Student: The target is a carrier domain-containing protein from Desulfovibrio: MQHNEFIDIFKDVIQSDSDIAMDSTLEGIEEWDSMAMMALIAYFDVKLGITVTFDQLHALKCVRDVALLVPGFEA

The starting nanobody is: QVQLQESGGGLVQAGGSLRLSCAGSGRTDSLSIMAWFRQAPGKEREFVSSIILGSGSAVYRDSVKGRFTIARDNAANAVYLQMNSLKPEDTAVYYCAAIDLVRRKNYWGQGTQVTVSS

Co-folded model of the target and the binder:
Amino acid sequence: MQHNEFIDIFKDVIQSDSDIAMDSTLEGIEEWDSMAMMALIAYFDVKLGITVTFDQLHALKCVRDVALLVPGFEA
Amino acid sequence: QVQLQESGGGLVQAGGSLRLSCAGSGRTDSLSIMAWFRQAPGKEREFVSSIILGSGSAVYRDSVKGRFTIARDNAANAVYLQMNSLKPEDTAVYYCAAIDLVRRKNYWGQGTQVTVSS
Repeated sequence: MQHNEFIDIFKDVIQSDSDIAMDSTLEGIEEWDSMAMMALIAYFDVKLGITVTFDQLHALKCVRDVALLVPGFEA
Repeated sequence: QVQLQESGGGLVQAGGSLRLSCAGSGRTDSLSIMAWFRQAPGKEREFVSSIILGSGSAVYRDSVKGRFTIARDNAANAVYLQMNSLKPEDTAVYYCAAIDLVRRKNYWGQGTQVTVSS
């Protein structure tokens, strides 16, 4: 999965129109809240077949940290 | 559209148990995950537990692991939270949440009060 593909998925899952890049801090994204993290947990399980915990997501700092959880992400 | 209704809250002494229920109604056919959040007075709403409706895979906040169990009843479009060994710090309004990844919709319930007295 390439960088721009991940960004599109990420924005869709958290329902954000913000200008987001891989180095964007999660703290700086207004839509990055508990419901956004829940949506990612659901996405990772349903679409990617991986289990991610709320605590794992809550500890992350930037968008790249989330992307690195995706199998096949091209870092 | 989906409506979520919580029930099962109440007053219980520390060490006691409660079972919360969340019933979903409406267009529930593509709900992906249901979850419990809680909010204590003066604090932000925090994640408690979630369950993937298709697989039954569950996730818990660390402080409730081993004490709380989330379960689904897909026939009833419901989830439950069995809360054992309750502590005063578990006192909060508990909210049910659901996410439909297909329709890109998120839903909250109205909340049910849980009060754990020492």

How does it sit?

Tutor: Every structure and outcome here is computed, not measured. Numbering is sequential along each chain rather than by an antibody scheme.

The nanobody covers a mostly helical patch. Its Ile33, Ala35, Phe37, Phe47, Ser50 and Ile99 surround target Met38. Binder Ile33, Ile52 and Leu101 meet target Ala42, while Ile99, Asn106 and Trp108 lie against target Met35. Binder Arg104 forms a salt bridge with target Asp12.

We'll call the best design so far the template. All mutations are in the binder.

Student: Is Ser32 to Asp an upgrade?

Tutor: No, it is predicted to be a sidegrade. This CDR1 residue goes from grazing target Ala42 to grazing Val46, gaining no charge partner. Binder Phe47 and Ser50 lose their packing against target Met38. We keep serine.

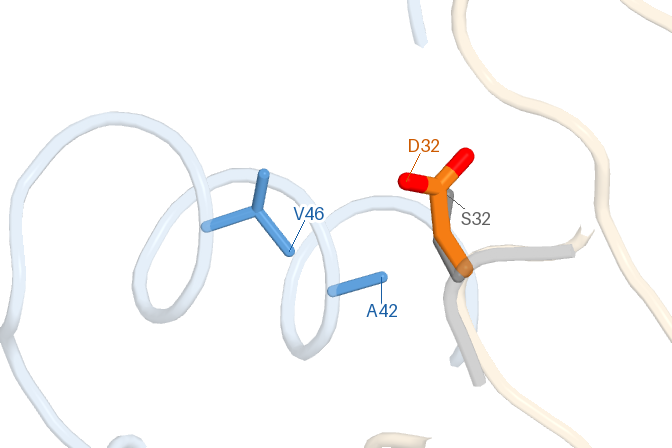
Ser32 to Asp, with the old side chain gray, the new one orange, and target Ala42 and Val46 blue. In every panel, a dashed line is a polar contact in that particular model; the text goes by what most predictions agree on, which may be fewer bonds.

Student: Does Val59 to Leu sacrifice binding strength?

Tutor: No, predicted strength improves, and this mutant becomes the template. Both side chains rest on target Thr53 from CDR2, but the longer leucine may fit better. Elsewhere, Arg104 gains packing against target Asp12, while Ile33 loses target Ile41 and Ser50 eases off Met38.

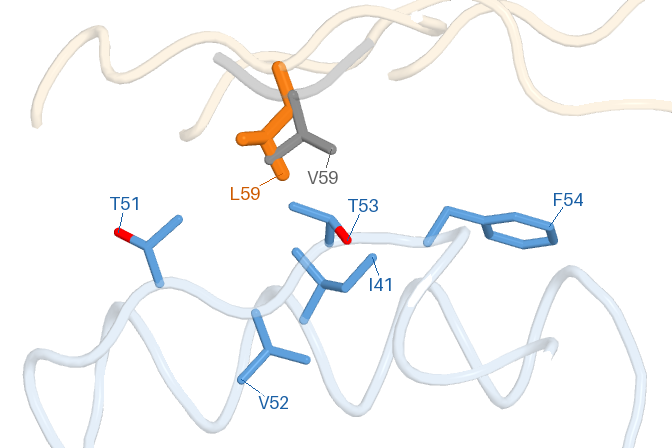
Val59 to Leu, with target Ile41 and Thr51 through Phe54.

Student: After Ser32 to Thr and Lys105 to Thr, how well does it bind?

Tutor: Better, by prediction, so both carry forward. Thr32 brushes target Val46 as well as Ala42, and position 105 in CDR3 still only skims target Gln15. Binder Ile52 gains packing against target Ala42, but neither mutation can be credited alone.

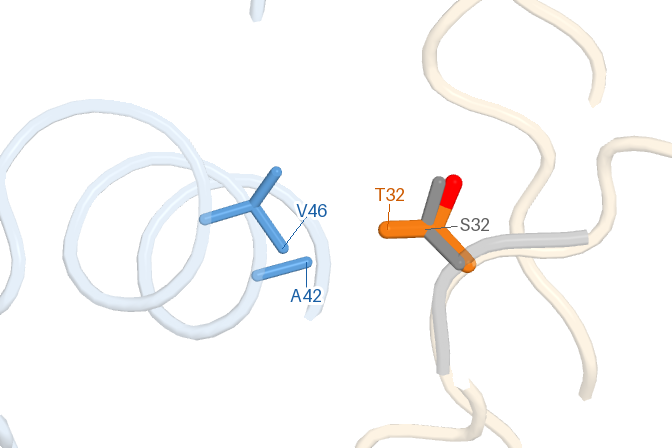
Ser32 to Thr, with target Ala42 and Val46.

Student: Is Arg104 to Val predicted to improve on the template?

Tutor: No, it is a large step backward. Valine keeps this CDR3 position's backbone hydrogen bond to target Gln15 and packs there, but loses the salt bridge and packing with Asp12, a plausible cost.

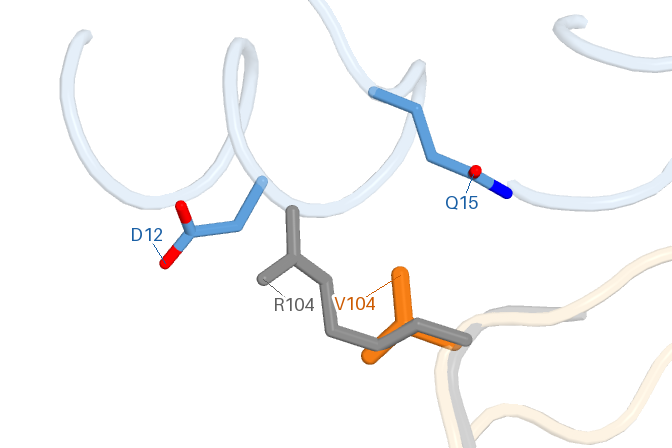
Arg104 to Val, with target Asp12 and Gln15.

Student: If the template acquires Ser55 to Asn, which way does binding move?

Tutor: It is expected to stay flat, so serine remains. In CDR2, a glancing contact with target Asp45 becomes a hydrogen bond, while Arg104 loses packing against target Asp12. New hydrogen bonds often gain little because they replace bonds to water.

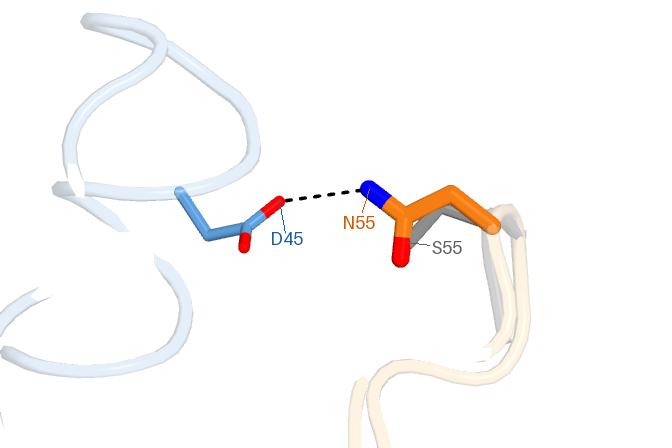
Ser55 to Asn, with target Asp45.

Student: Which binds more tightly, the Ser55 to Ile mutant or the template?

Tutor: The template, by a wide predicted margin. The mutant cannot be placed reliably, so its contacts are unknown. A branched hydrophobic group may suit the charged target Asp45 poorly.

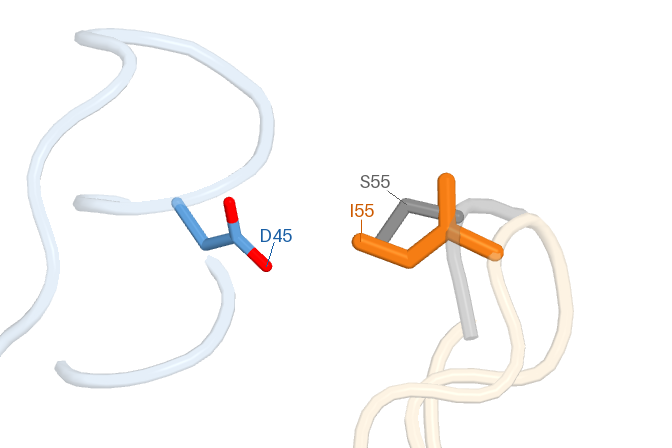
Ser55 to Ile, with target Asp45.

Student: Is Ser50 to Glu an upgrade?

Tutor: No, it is a severe predicted downgrade, with no dependable binding arrangement. This CDR2 serine lightly touches target Met38, so glutamate probably forces bulk and charge into a hydrophobic cluster.

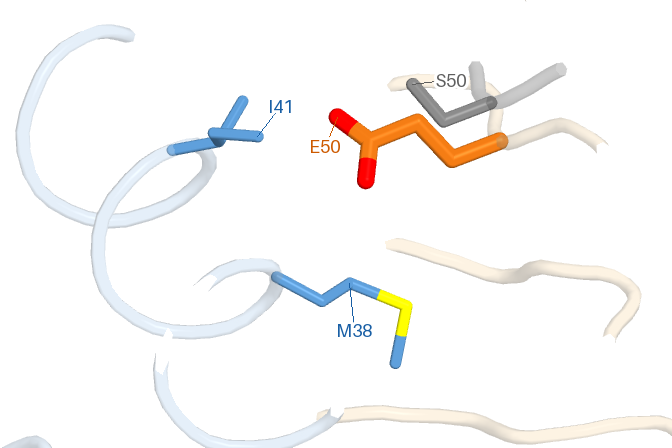
Ser50 to Glu, with target Met38 and Ile41.

Student: Does Ser55 to Tyr sacrifice strength?

Tutor: Yes, predicted strength falls sharply. Tyrosine packs against and hydrogen-bonds to target Asp45, which serine only brushes, so the contacts don't explain the loss. Together with asparagine and isoleucine, it suggests this position prefers modest, polar side chains.

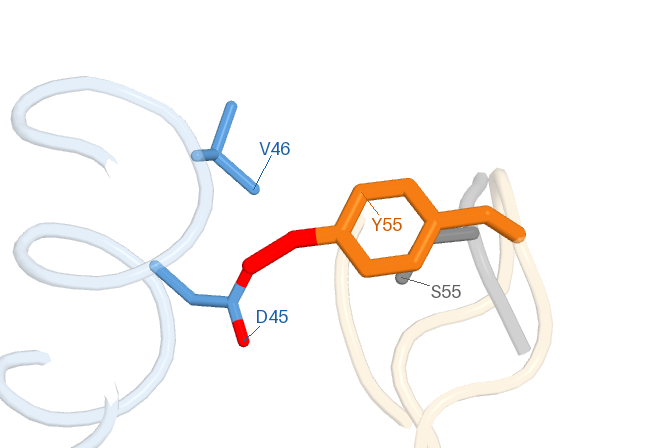
Ser55 to Tyr, with target Asp45 and Val46.

Student: After Ile33 to Trp, how well does it bind?

Tutor: Far less well, the prediction says, and its placement is uncertain. This CDR1 isoleucine fits against target Met38 and Ala42, where tryptophan's double ring probably lacks room.

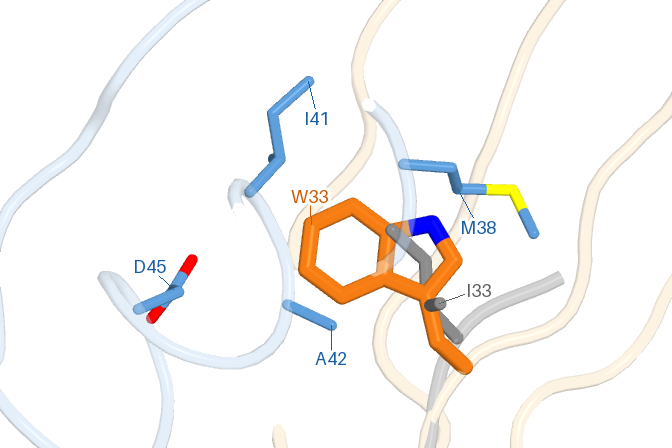
Ile33 to Trp, with target Met38, Ile41, Ala42 and Asp45.

Student: Is Leu59 to Gly with Ile99 to Phe a predicted improvement?

Tutor: No, a big step backward. Glycine gives up target Thr53. In CDR3, Phe99 retains target Ala39 but loses Met35 and Met38. Binder Phe47 also loses Met38, and Leu101 trades target Ala42 for Val46. Either mutation could be responsible.

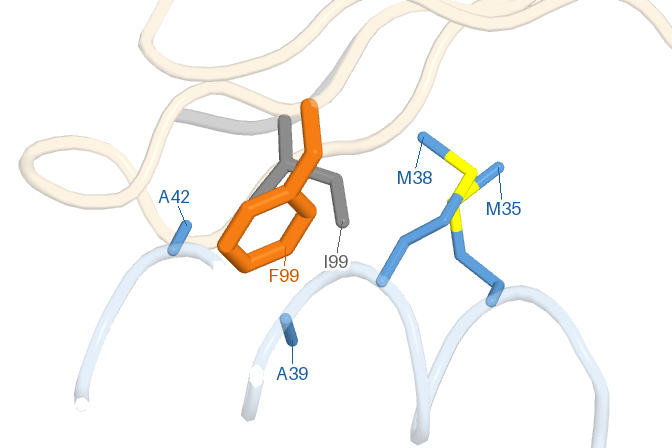
Ile99 to Phe, with target Met35, Met38, Ala39 and Ala42.

Student: With Ile52 to His and Leu59 to Val, where does binding go?

Tutor: Steeply downward in the prediction, with no trustworthy complex. Polar histidine may disrupt Ile52's CDR2 packing against target Ala42 and Asp45, while valine undoes the earlier gain beside target Thr53. Their shares are unclear.

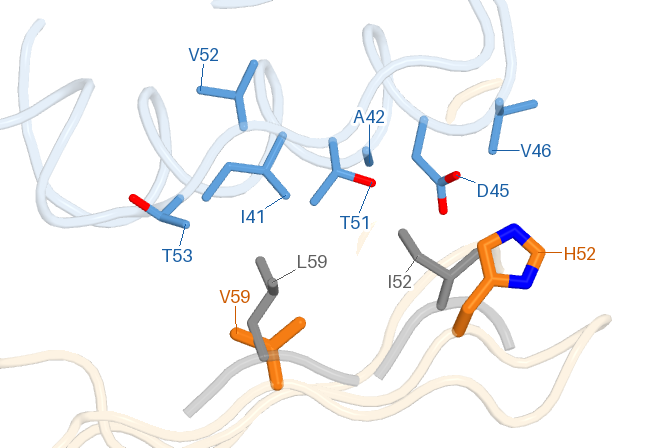
Ile52 to His and Leu59 to Val, with target residues including Ala42, Asp45 and Thr53.

Student: Which binds more tightly, the template or a mutant combining Arg104 to Val and Tyr107 to Lys?

Tutor: Neither; they are predicted to be equivalent, and the template stays. Val104 packs against target Gln15, without arginine's salt bridge or backbone hydrogen bond. Position 107 in CDR3 grazes target Met35 either way, and binder Ala97 gains packing there. Since Val104 alone fares badly, Lys107 apparently compensates, though its own contacts don't show how.

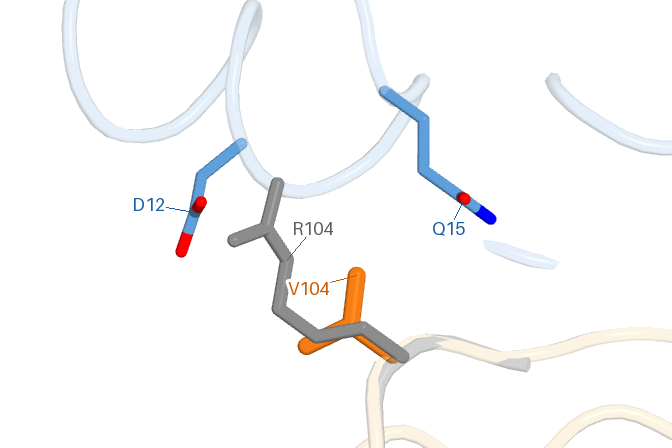
Arg104 to Val, with target Asp12 and Gln15.

Student: Is Leu59 to Phe an upgrade?

Tutor: No, a major computed downgrade. The ring lies against target Thr51 instead of Thr53, and Ile52 loses target Ala42. Phenylalanine may be too bulky to sit where leucine does.

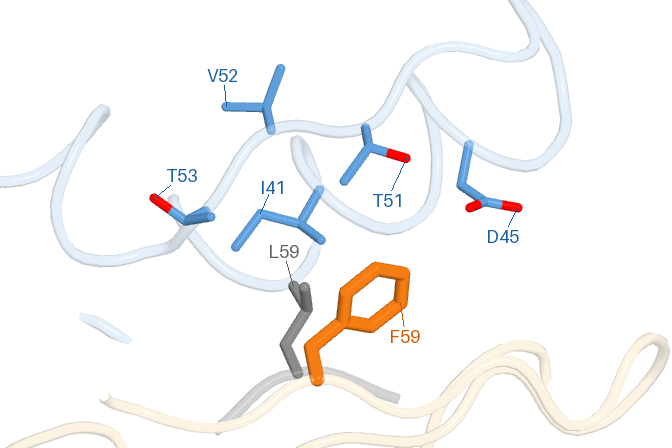
Leu59 to Phe, with target residues including Thr51 and Thr53.

Student: Does Leu59 to Phe with Arg104 to His sacrifice strength?

Tutor: Yes, much predicted strength is lost. Phe59 again shifts to target Thr51. His104 replaces the salt bridge to target Asp12 with a hydrogen bond, keeping its other contacts. Binder Phe37 and Ile52 lose target Phe54 and Ala42, respectively. Phe59 is already costly alone, so histidine's effect is unclear.

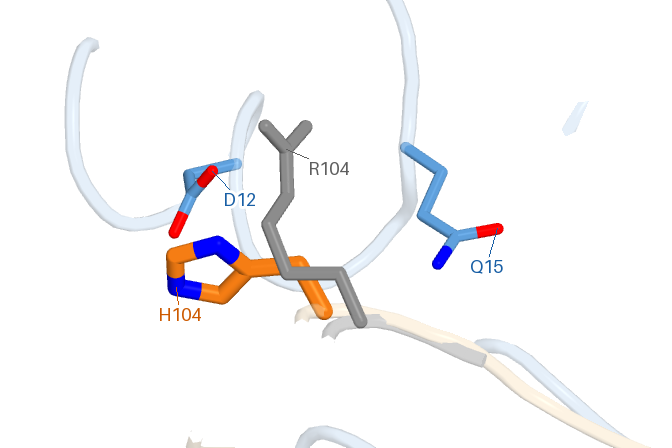
Arg104 to His, with target Asp12 and Gln15.

Student: After Leu101 to Ala, how well does it bind?

Tutor: It is expected to bind far less well, and no convincing fit emerges. This CDR3 leucine covers target Ala42 and Tyr43, which alanine's lone methyl group probably cannot do.

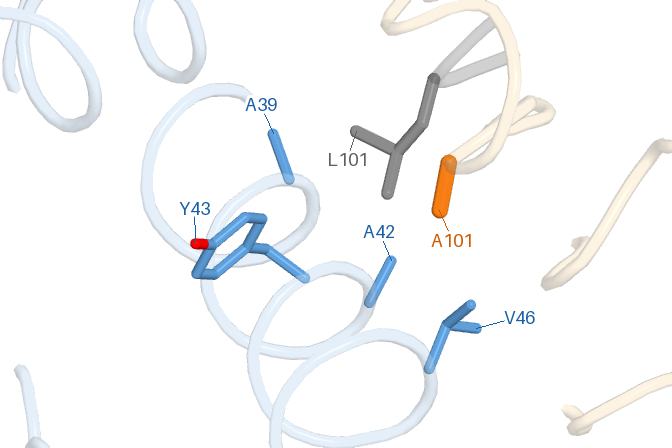
Leu101 to Ala, with target Ala39, Ala42, Tyr43 and Val46.

Student: Is Thr32 to Leu with Asn106 to Thr predicted to improve on the template?

Tutor: No, it is a large setback, leaving the binding geometry unresolved. Thr32 skims target Ala42 and Val46, and Asn106 in CDR3 rests on target Met35. Either replacement might spoil the fit.

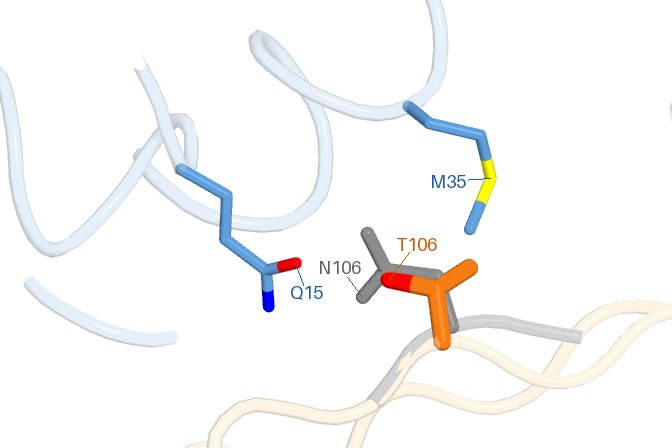
Asn106 to Thr, with target Gln15 and Met35.

Student: If the template acquires just Asn106 to Leu, which way does binding move?

Tutor: Far downward, by prediction, with no reliable placement. Leucine might seem a natural partner for target Met35, but asparagine's shape or polarity appears to matter here.

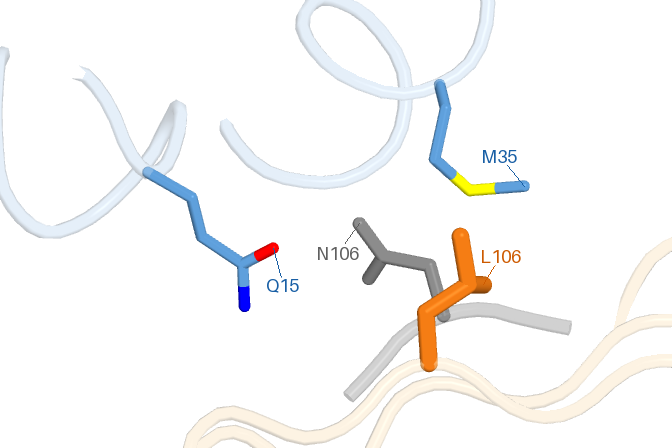
Asn106 to Leu, with target Gln15 and Met35.

Student: Which binds more tightly, the Arg104 to Met mutant or the template?

Tutor: The template is predicted to. Methionine packs against target Asp12 and Val13 and keeps the backbone hydrogen bond to Gln15, but cannot form the salt bridge. Its longer reach may explain why it costs less than valine alone.

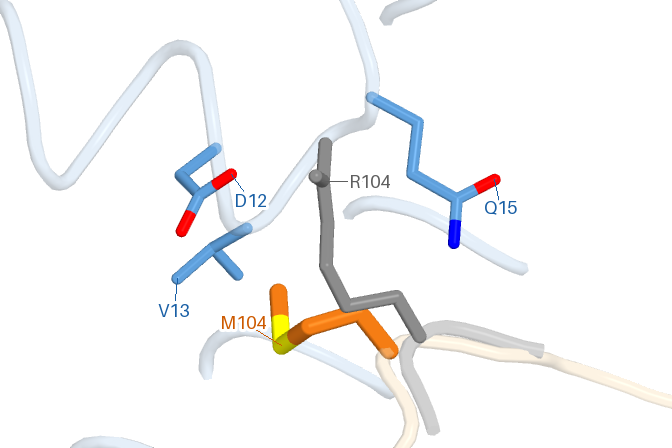
Arg104 to Met, with target Asp12, Val13 and Gln15.

Student: Is Ile99 to Val an upgrade?

Tutor: Yes, a predicted upgrade, and it joins the template. Valine keeps target Met38 and Ala39 while releasing Met35, and binder Thr32 now packs against target Ala42. Removing one carbon may let the surfaces settle together more comfortably.

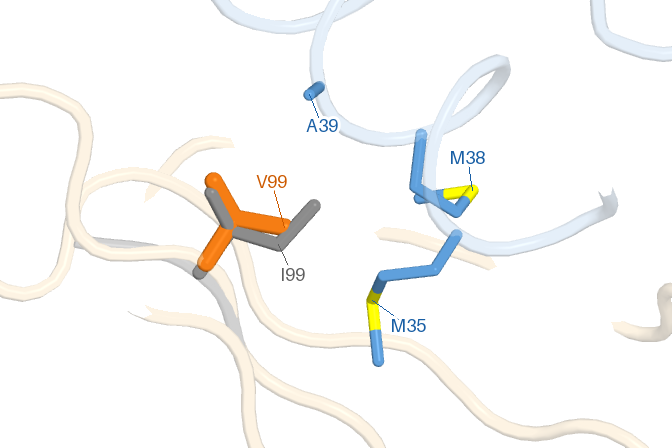
Ile99 to Val, with target Met35, Met38 and Ala39.

Student: Which design is best overall?

Tutor: The one carrying Ser32 to Thr, Val59 to Leu, Ile99 to Val and Lys105 to Thr. It is predicted to bind far better than the start, with a confidently modelled interface: QVQLQESGGGLVQAGGSLRLSCAGSGRTDSLTIMAWFRQAPGKEREFVSSIILGSGSALYRDSVKGRFTIARDNAANAVYLQMNSLKPEDTAVYYCAAVDLVRRTNYWGQGTQVTVSS

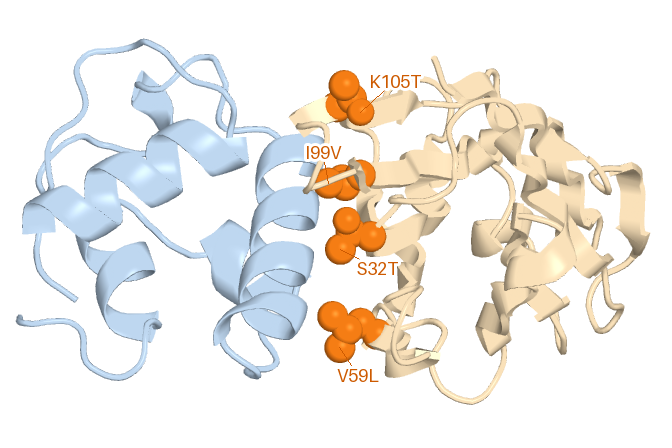
The final complex, with the target pale blue, the binder pale orange and side chains that differ from the start as orange spheres.

Student: What does this target want from a binder?

Tutor: The predictions favor closely fitted hydrophobic packing. Binder Ile33, Ala35, Phe37, Phe47 and Val99 enclose target Met38, with both phenylalanines also meeting Phe54. Binder Thr32, Ile33, Ile52 and Leu101 cover target Ala42, and Asn106 and Trp108 hold target Met35. Size matters: leucine does best of those tried at binder position 59, and valine at 99.

They also favor Arg104 opposite target Asp12, although Val104 with Lys107 does about as well, and small polar residues at binder positions 50 and 55. They disfavor large aromatic rings at 33, 55 and 59, isoleucine at 55, glutamate at 50, leucine at 106, and trimming Leu101 to alanine.